Fitting a nanobody to a DUF2283 domain

A surface that mixes oily side chains, charges of both signs and exposed strand backbone poses a chemical problem: a binder must cover the nonpolar parts without leaving buried polar groups unpaired. The site considered here is such a surface, on a DUF2283 domain-containing protein from an unclassified member of the Spirochaetota. The structures, and every verdict on whether binding rises, falls or holds, are computed rather than measured.

The target sequence: MKNLIIRDDQISLDFAVIEGEDFNSLIYAEQKGVGQNIDAMDEKGNTLTLRIDSIIDGRMVVQITEMIPPAKKPRA

The starting nanobody: QVQLVESGGGLVQAGDSLRLSCAASGRTSSIKVMAWFRQAPGKEREFVAAIYIVLDLPYYADSVRGRFTISKDNAKNTVNLRMNSLKSEDTAIYYCAAVLPGGSVNLPDEGDYDYWGQGTQVTVSS

This is the structural model for those sequences.
Amino acid sequence: MKNLIIRDDQISLDFAVIEGEDFNSLIYAEQKGVGQNIDAMDEKGNTLTLRIDSIIDGRMVVQITEMIPPAKKPRA
Amino acid sequence: QVQLVESGGGLVQAGDSLRLSCAASGRTSSIKVMAWFRQAPGKEREFVAAIYIVLDLPYYADSVRGRFTISKDNAKNTVNLRMNSLKSEDTAIYYCAAVLPGGSVNLPDEGDYDYWGQGTQVTVSS
């Protein structure tokens, strides 16, 4: 699985649109479809779980179902 | 609980334009998708257009692509359907529908829609 980065300009609230080379890779190389989950990260380093909500007109609409911030190191 | 009310239907001539509106009320903040379906006499209800509300992202049935435009009005909690170059085949009752969050949606599938309006009649005469 490739490390997918979702830019802030692709996100509106808990939805995002994936298109272009990332769309082609998910559809044709990884054969992802509606209802499946995708692992990704945002620009802040949060780990995202994305669920594919629909695929329309060369665009993949995903919902962010989980966001996990980067781990903090424990204090000694 | 969401209530949907359509307006703007009427009798027009072929080639005319018409604008439908769908007003949403109730717990509207979580609506994921709003859409228009239509049903002509003796036919099954068919998908017309949909819009992801937060993304402002439309999708159209092939039969209306290029002639119809779906849009939202954030200030009024409304979704509009502008219908240009109307044909007699566009005669139908037009229904507004909405999808709440939770699971994926097949936009043309009426079974995936949670709330429906009562419909507005559009009649296109030659």

Numbering is sequential along each chain, with no antibody scheme. Target residues are marked as such, and all others belong to the binder. Each design is compared with the parent, meaning the best design so far.

At the start, Tyr52 in CDR2 hydrogen-bonds to target Asp53 and Ser54 and rests on target Val61, while Val54 lies against target Ser12 and Leu13. Should I worry that p.Tyr52Phe with p.Val54Ile might wreck binding? Yes, binding is predicted to worsen greatly, and no reliable complex emerges. Phenylalanine lacks tyrosine's hydrogen-bonding hydroxyl, a plausible cause, though the bulkier Ile54 may contribute.

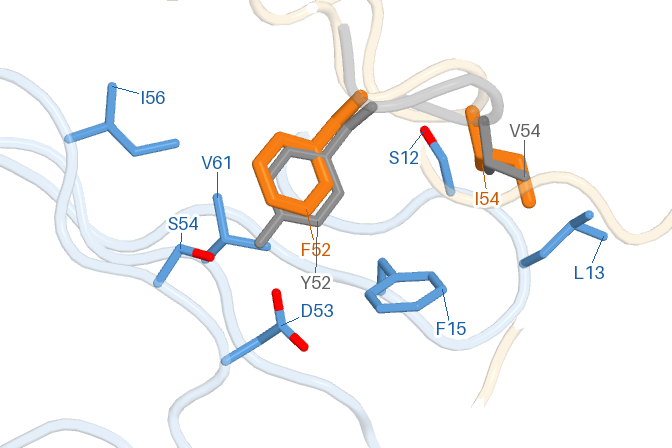
The swaps p.Tyr52Phe and p.Val54Ile, with old side chains gray, new ones orange, and target residues including Leu13, Asp53 and Ser54 blue. These views use one predicted model apiece and draw its polar contacts as dashes; the description keeps to bonds found in a majority of the models.

In CDR3, Pro101 has no steady partner, and the Gly103 backbone hydrogen-bonds to target Arg51. Does p.Pro101Arg with p.Gly103Lys help, hurt or make no difference? It helps predicted binding, and this design becomes the parent. Arg101 forms a salt bridge with target Asp14, while Lys103 only grazes target Arg51 and Asp53. The new charge pair may explain the gain, but neither swap is tested alone.

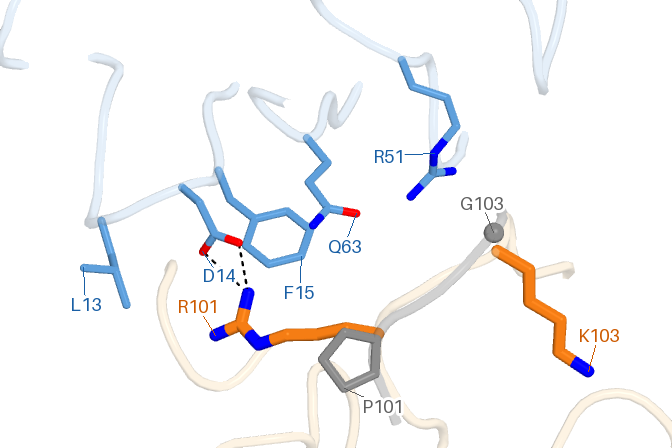
The swaps p.Gly103Lys and p.Pro101Arg with target Asp14, Phe15 and Arg51.

Lys32 in CDR1 lies on target Phe15 and salt-bridges to target Asp53, which Tyr52 also hydrogen-bonds. Ser104 in CDR3 hydrogen-bonds to target Arg51 and the backbone of target Ile52. Do p.Lys32Ala, p.Tyr52Asn and p.Ser104Glu make a weaker binder? Yes, far weaker in the prediction, with no dependable placement. Removing a positive charge and adding a negative one beside target Asp53 probably suits that acid poorly.

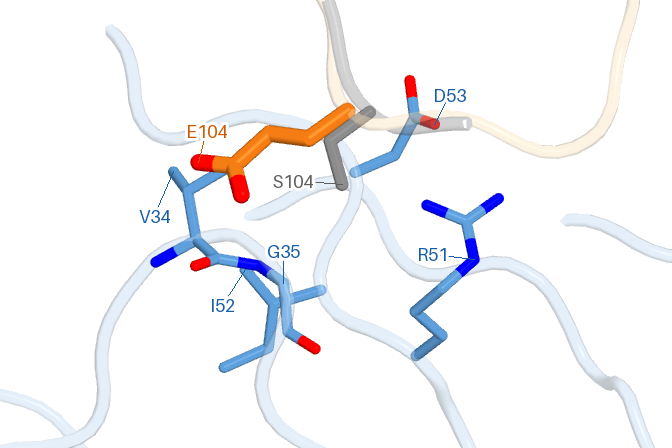
The swap p.Ser104Glu, laid onto the parent's pose, with target Arg51, Ile52 and Asp53.

Leu57 in CDR2 leans on target Arg59, Lys103 makes only glancing contact, and Val105 shares a backbone hydrogen bond with target Asp53. What do p.Leu57Trp, p.Lys103Arg and p.Val105Asn do to binding? They are predicted to impair it severely, leaving the binder's position uncertain. Tryptophan may be too large here, but there are no trustworthy contacts to check.

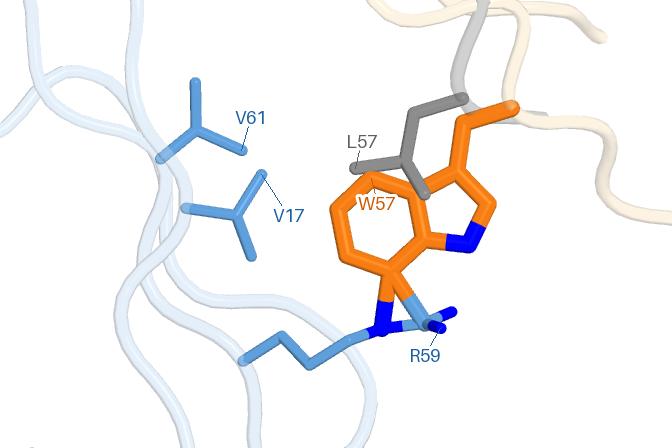
The swap p.Leu57Trp with target Val17, Arg59 and Val61.

Lys103 brushes target Arg51 and Asp53, and Ser104 hydrogen-bonds to target Arg51 and Ile52. Is p.Lys103Ser with p.Ser104Asn cause for worry? Yes, binding is expected to worsen. Ser103 skims target Asp53, while Asn104 meets target Val34 and keeps the bond to target Arg51. Its longer side chain loses the bond to the target backbone, which may account for part of the decline.

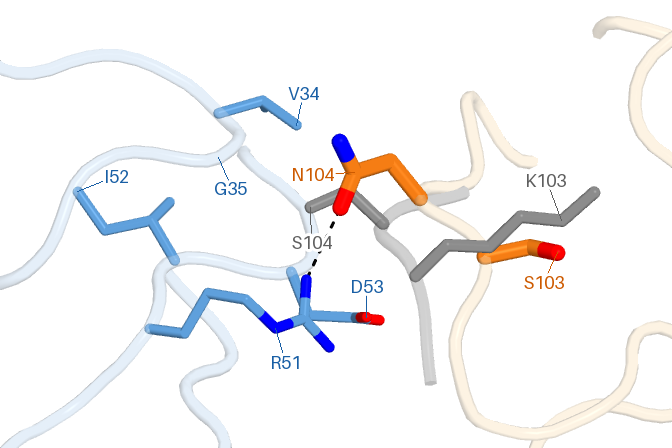
The swaps p.Ser104Asn and p.Lys103Ser with target Val34, Arg51 and Ile52.

Pro58 in CDR2 scarcely reaches target Arg59, and Lys103 sits just as lightly on target Arg51 and Asp53. How would you rate p.Pro58Ile with p.Lys103Asn? The pair hurts predicted binding badly. Yet Ile58 and Val54 gain backbone hydrogen bonds to target Arg59 and Ser12, respectively, and Asn103 keeps the same faint contacts. The contacts do not explain this result.

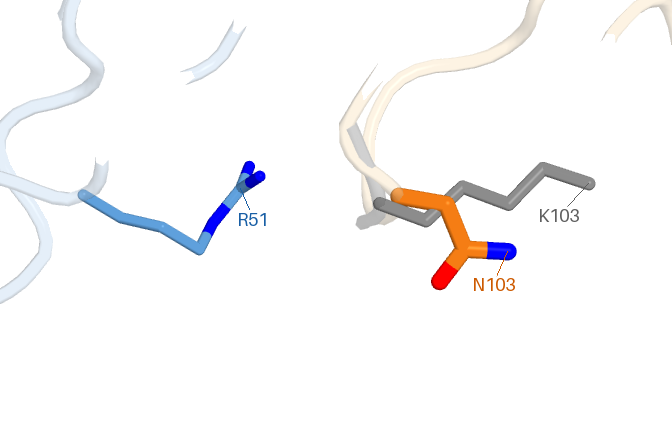
The swap p.Lys103Asn with target Arg51.

Tyr52 hydrogen-bonds to target Asp53 and Ser54, and Arg101 pairs with target Asp14. Might p.Tyr52Ser with p.Arg101Phe weaken the binder? Yes, it is computed to be much weaker, with no credible bound arrangement. Serine probably cannot span tyrosine's reach, and phenylalanine has no charge to offer the aspartate.

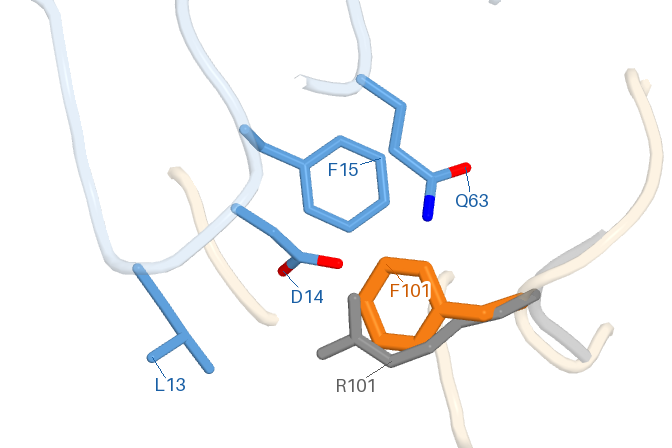
The swap p.Arg101Phe, laid onto the parent's pose, with target Asp14 and Phe15.

Val54 touches target Ser12 and Leu13, while Ser104 bonds to target Arg51 and Ile52. Can you explain what p.Val54Ala with p.Ser104Thr does? It enhances predicted binding, and both swaps pass into the new parent. Ala54 makes a backbone hydrogen bond to target Ser12 and nestles against target Leu13 and Phe15, the latter now also touched by Arg101. Thr104 gives up serine's hydrogen bonds and rests on target Val34 and Asp53. The smaller alanine may let CDR2 settle closer, though its effect is not isolated.

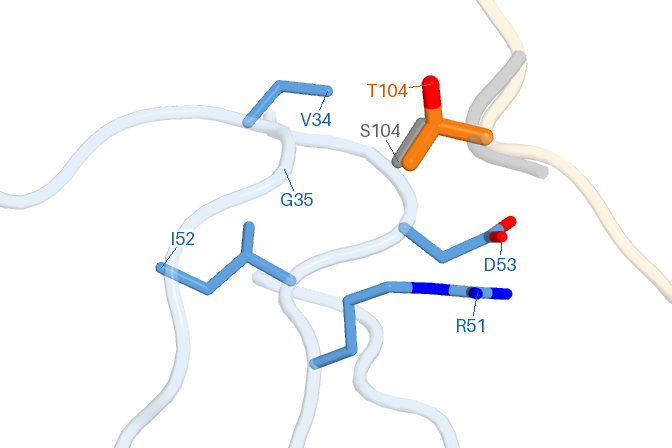
The swap p.Ser104Thr with target Val34, Arg51 and Asp53.

Ala54 sits against target Leu13 and Phe15, and Tyr59 in CDR2 covers target Ile56 and Arg59. Should p.Ala54Asn with p.Tyr59His worry me? Yes, modelled binding worsens. Asn54 loses target Phe15 and His59 loses target Arg59, although His59 gains a hydrogen bond to target Asp57 and Leu55 reaches target Val17. The more polar side chains may give up more in packing than they recover.

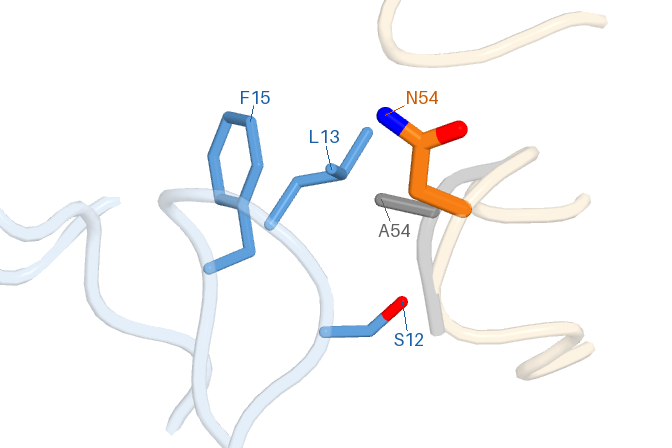
The swap p.Ala54Asn with target Ser12, Leu13 and Phe15.

Thr104 rests on target Val34 and Asp53, while Asp109 in CDR3 has no lasting contact. Is p.Thr104Ser with p.Asp109Asn helpful, harmful or neutral? It is about neutral in the prediction, so the parent stays. Ser104 regains its hydrogen bonds to target Arg51 and Ile52, and Asn109 finds no steady partner. Serine's bonds and threonine's packing seem a roughly even trade.

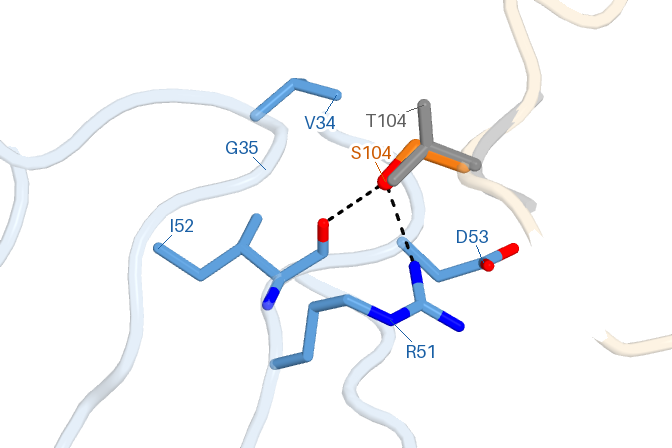
The swap p.Thr104Ser with target Val34, Arg51 and Ile52.

Tyr52 bonds to target Asp53 and Ser54, the Pro58 backbone now bonds to target Arg59, and Tyr59 covers target Ile56 and Arg59. Would p.Tyr52Val, p.Pro58Val and p.Tyr59His give a weaker binder? Yes, a far weaker one is predicted, and it cannot be placed with confidence. Shrinking both tyrosines likely strips CDR2 of much of its contact surface.

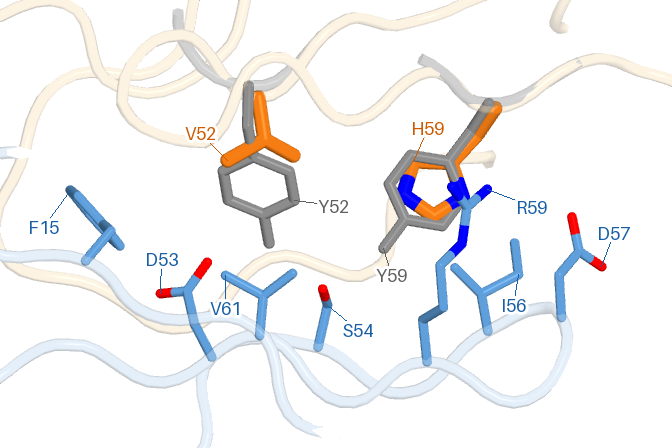
The swaps p.Tyr52Val and p.Tyr59His, laid onto the parent's pose, with target Asp53, Ser54 and Ile56.

Arg101 pairs with target Asp14 and lies along target Phe15, while Gly102 just reaches target Arg51 and Gln63. What happens with p.Arg101Ser and p.Gly102Tyr? Computed binding falls sharply, with no reliable complex. Serine cannot keep the salt bridge, and a tyrosine in place of glycine may crowd or reshape the loop.

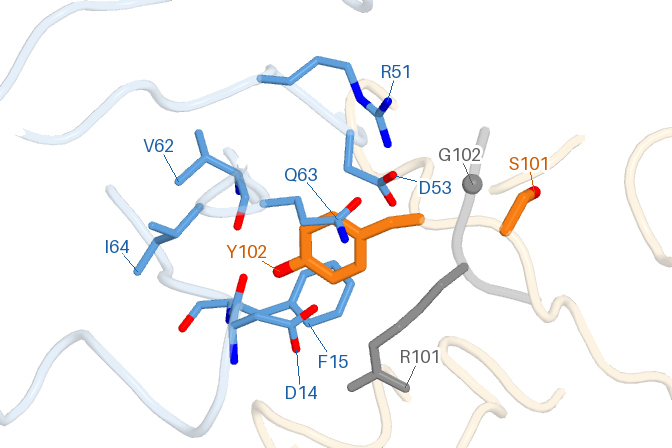
The swaps p.Gly102Tyr and p.Arg101Ser, laid onto the parent's pose, with target Asp14, Arg51 and Gln63.

Leu55 in CDR2 contacts target Phe15, Ala16 and Val61, Thr104 contacts target Val34 and Asp53, and Pro108 in CDR3 has no steady partner. Should I fear for binding with p.Leu55Val, p.Thr104Ser and p.Pro108Glu? No, they are predicted to enhance it, and this design becomes the parent. Val55 lies on target Phe15, Ala16 and Val17, Ser104 recovers its hydrogen bonds, and Glu108 makes no lasting contact. Tyr52 adds packing against target Phe15 and Ser54, as does Leu57 against target Ile56. The shorter valine may let its neighbors fit more closely, but the gain belongs to the swaps together.

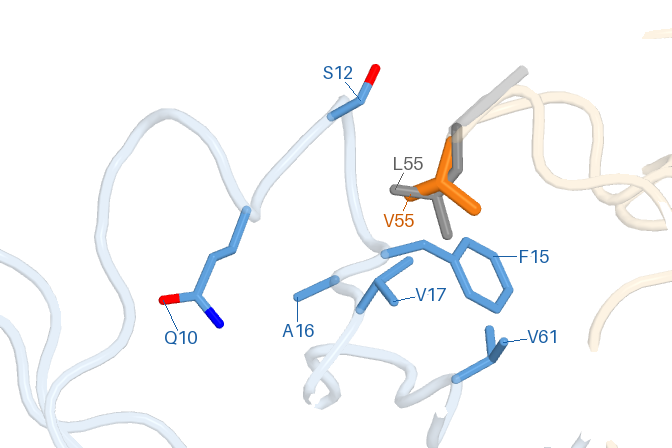
The swap p.Leu55Val with target Phe15, Ala16, Val17 and Val61.

Lys32 salt-bridges to target Asp53, Ala54 touches target Leu13 and Phe15, and Lys103 grazes target Arg51 and Asp53. How do p.Lys32Leu, p.Ala54Gly and p.Lys103Gln rate? They hurt predicted binding greatly, and the bound arrangement is uncertain. Losing positive charge near target Asp53 and losing alanine's methyl group could both matter.

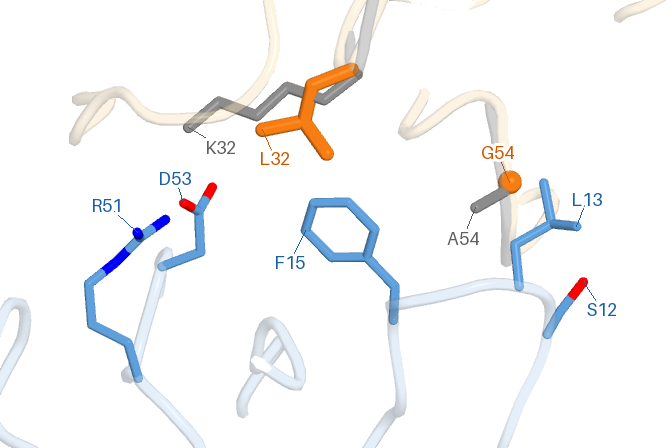
The swaps p.Lys32Leu and p.Ala54Gly, laid onto the parent's pose, with target Leu13, Phe15 and Asp53.

Tyr52 touches target Phe15 and Val61 while bonding to target Asp53 and Ser54, and Leu107 in CDR3 rests on target Ile56. Could you tell me whether p.Tyr52Asn with p.Leu107Ser weakens binding? It does, heavily, in a prediction that yields no convincing complex. Small polar side chains probably leave these nonpolar patches uncovered.

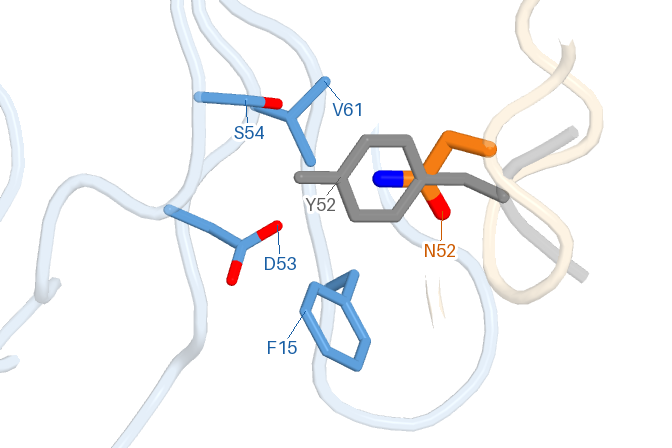
The swap p.Tyr52Asn with target Phe15, Asp53, Ser54 and Val61.

Arg101 engages target Asp14 and Phe15, and Ser104 bonds to target Arg51 and Ile52. What is the effect of p.Arg101Ile with p.Ser104Asn? It strongly impairs modelled binding. Ile101 keeps only target Phe15, and Asn104 only the bond to target Arg51. Tyr52 trades target Phe15 for target Ile56, Tyr59 leaves target Asp57, and Gly102 loses a backbone bond to target Arg51. Nonpolar contact apparently cannot replace the missing salt bridge and hydrogen bonds.

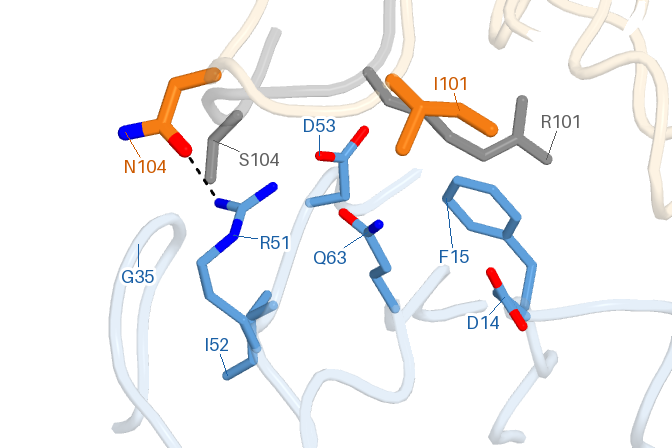
The swaps p.Ser104Asn and p.Arg101Ile with target Asp14, Phe15, Arg51 and Ile52.

Tyr52 and Ser104 both lie against target Asp53, and Leu107 against target Ile56. Need I worry about p.Tyr52Val, p.Ser104Pro and p.Leu107Tyr? Yes, binding is predicted to be far worse, with no secure placement. Neither valine nor proline has a side chain that can hydrogen-bond, a likely part of the loss.

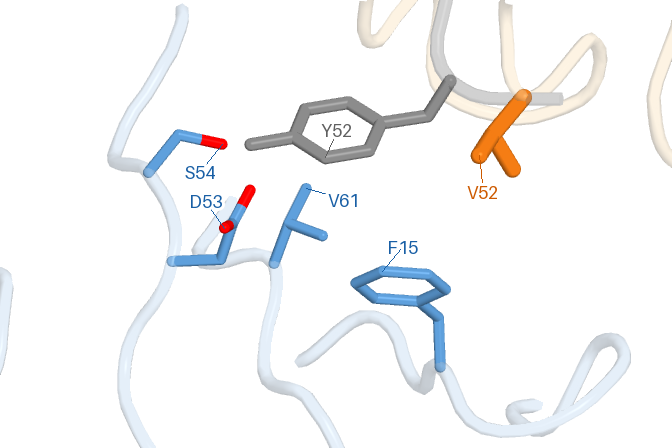
The swap p.Tyr52Val with target Phe15, Asp53, Ser54 and Val61.

Tyr52 and Val55 share target Phe15, while Lys103 skims target Arg51 and Asp53. Do p.Tyr52Gln, p.Val55Gln and p.Lys103Gln help, hurt or change nothing? They hurt computed binding severely, and no trustworthy complex results. Flexible, polar glutamines seem a poor match for the oily patch around target Phe15.

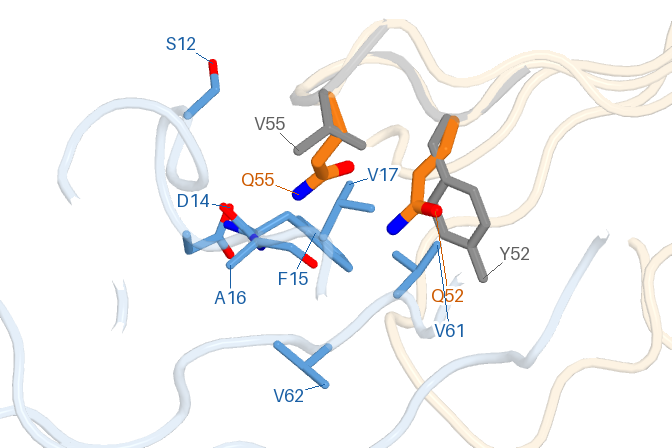
The swaps p.Tyr52Gln and p.Val55Gln, laid onto the parent's pose, with target Phe15, Val17 and Val61.

The best design overall carries p.Val54Ala, p.Leu55Val, p.Pro101Arg, p.Gly103Lys and p.Pro108Glu, with position 104 back at serine. Its interface is confidently modelled, and it is predicted to bind far better than the starting nanobody.

Its sequence: QVQLVESGGGLVQAGDSLRLSCAASGRTSSIKVMAWFRQAPGKEREFVAAIYIAVDLPYYADSVRGRFTISKDNAKNTVNLRMNSLKSEDTAIYYCAAVLRGKSVNLEDEGDYDYWGQGTQVTVSS

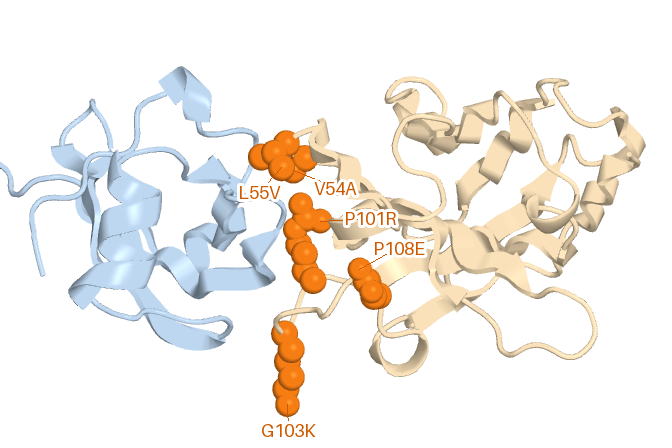
The whole final complex, with the target pale blue, the binder pale orange, and side chains that differ from the start as orange spheres.

Because every design combines swaps, what this target wants at any one position is an inference. The predictions favor Tyr52 at the center, with a ring for target Phe15 and Val61 and hydrogen bonds to target Asp53 and Ser54. Every design that replaces it fares far worse, even the one using phenylalanine. They also favor positive side chains facing the target's acids: Lys32 for target Asp53, Arg101 for target Asp14 and the unvaried framework Arg65 for target Asp57.

Around that center, the predictions favor compact nonpolar residues, Ala54 and Val55, beside target Phe15, with Leu57, Tyr59 and Leu107 covering target Ile56. Position 104 suits serine or threonine, near the backbone hydrogen bonds that Gly102 and Val105 make to the target strand. Lys103 is worth keeping, since every design without it after its arrival loses ground, though its faint contacts do not show why. The changes to avoid, on these predictions, are removing the salt bridges, putting polar side chains on the oily patches, and adding bulk at positions 54, 57 or 102.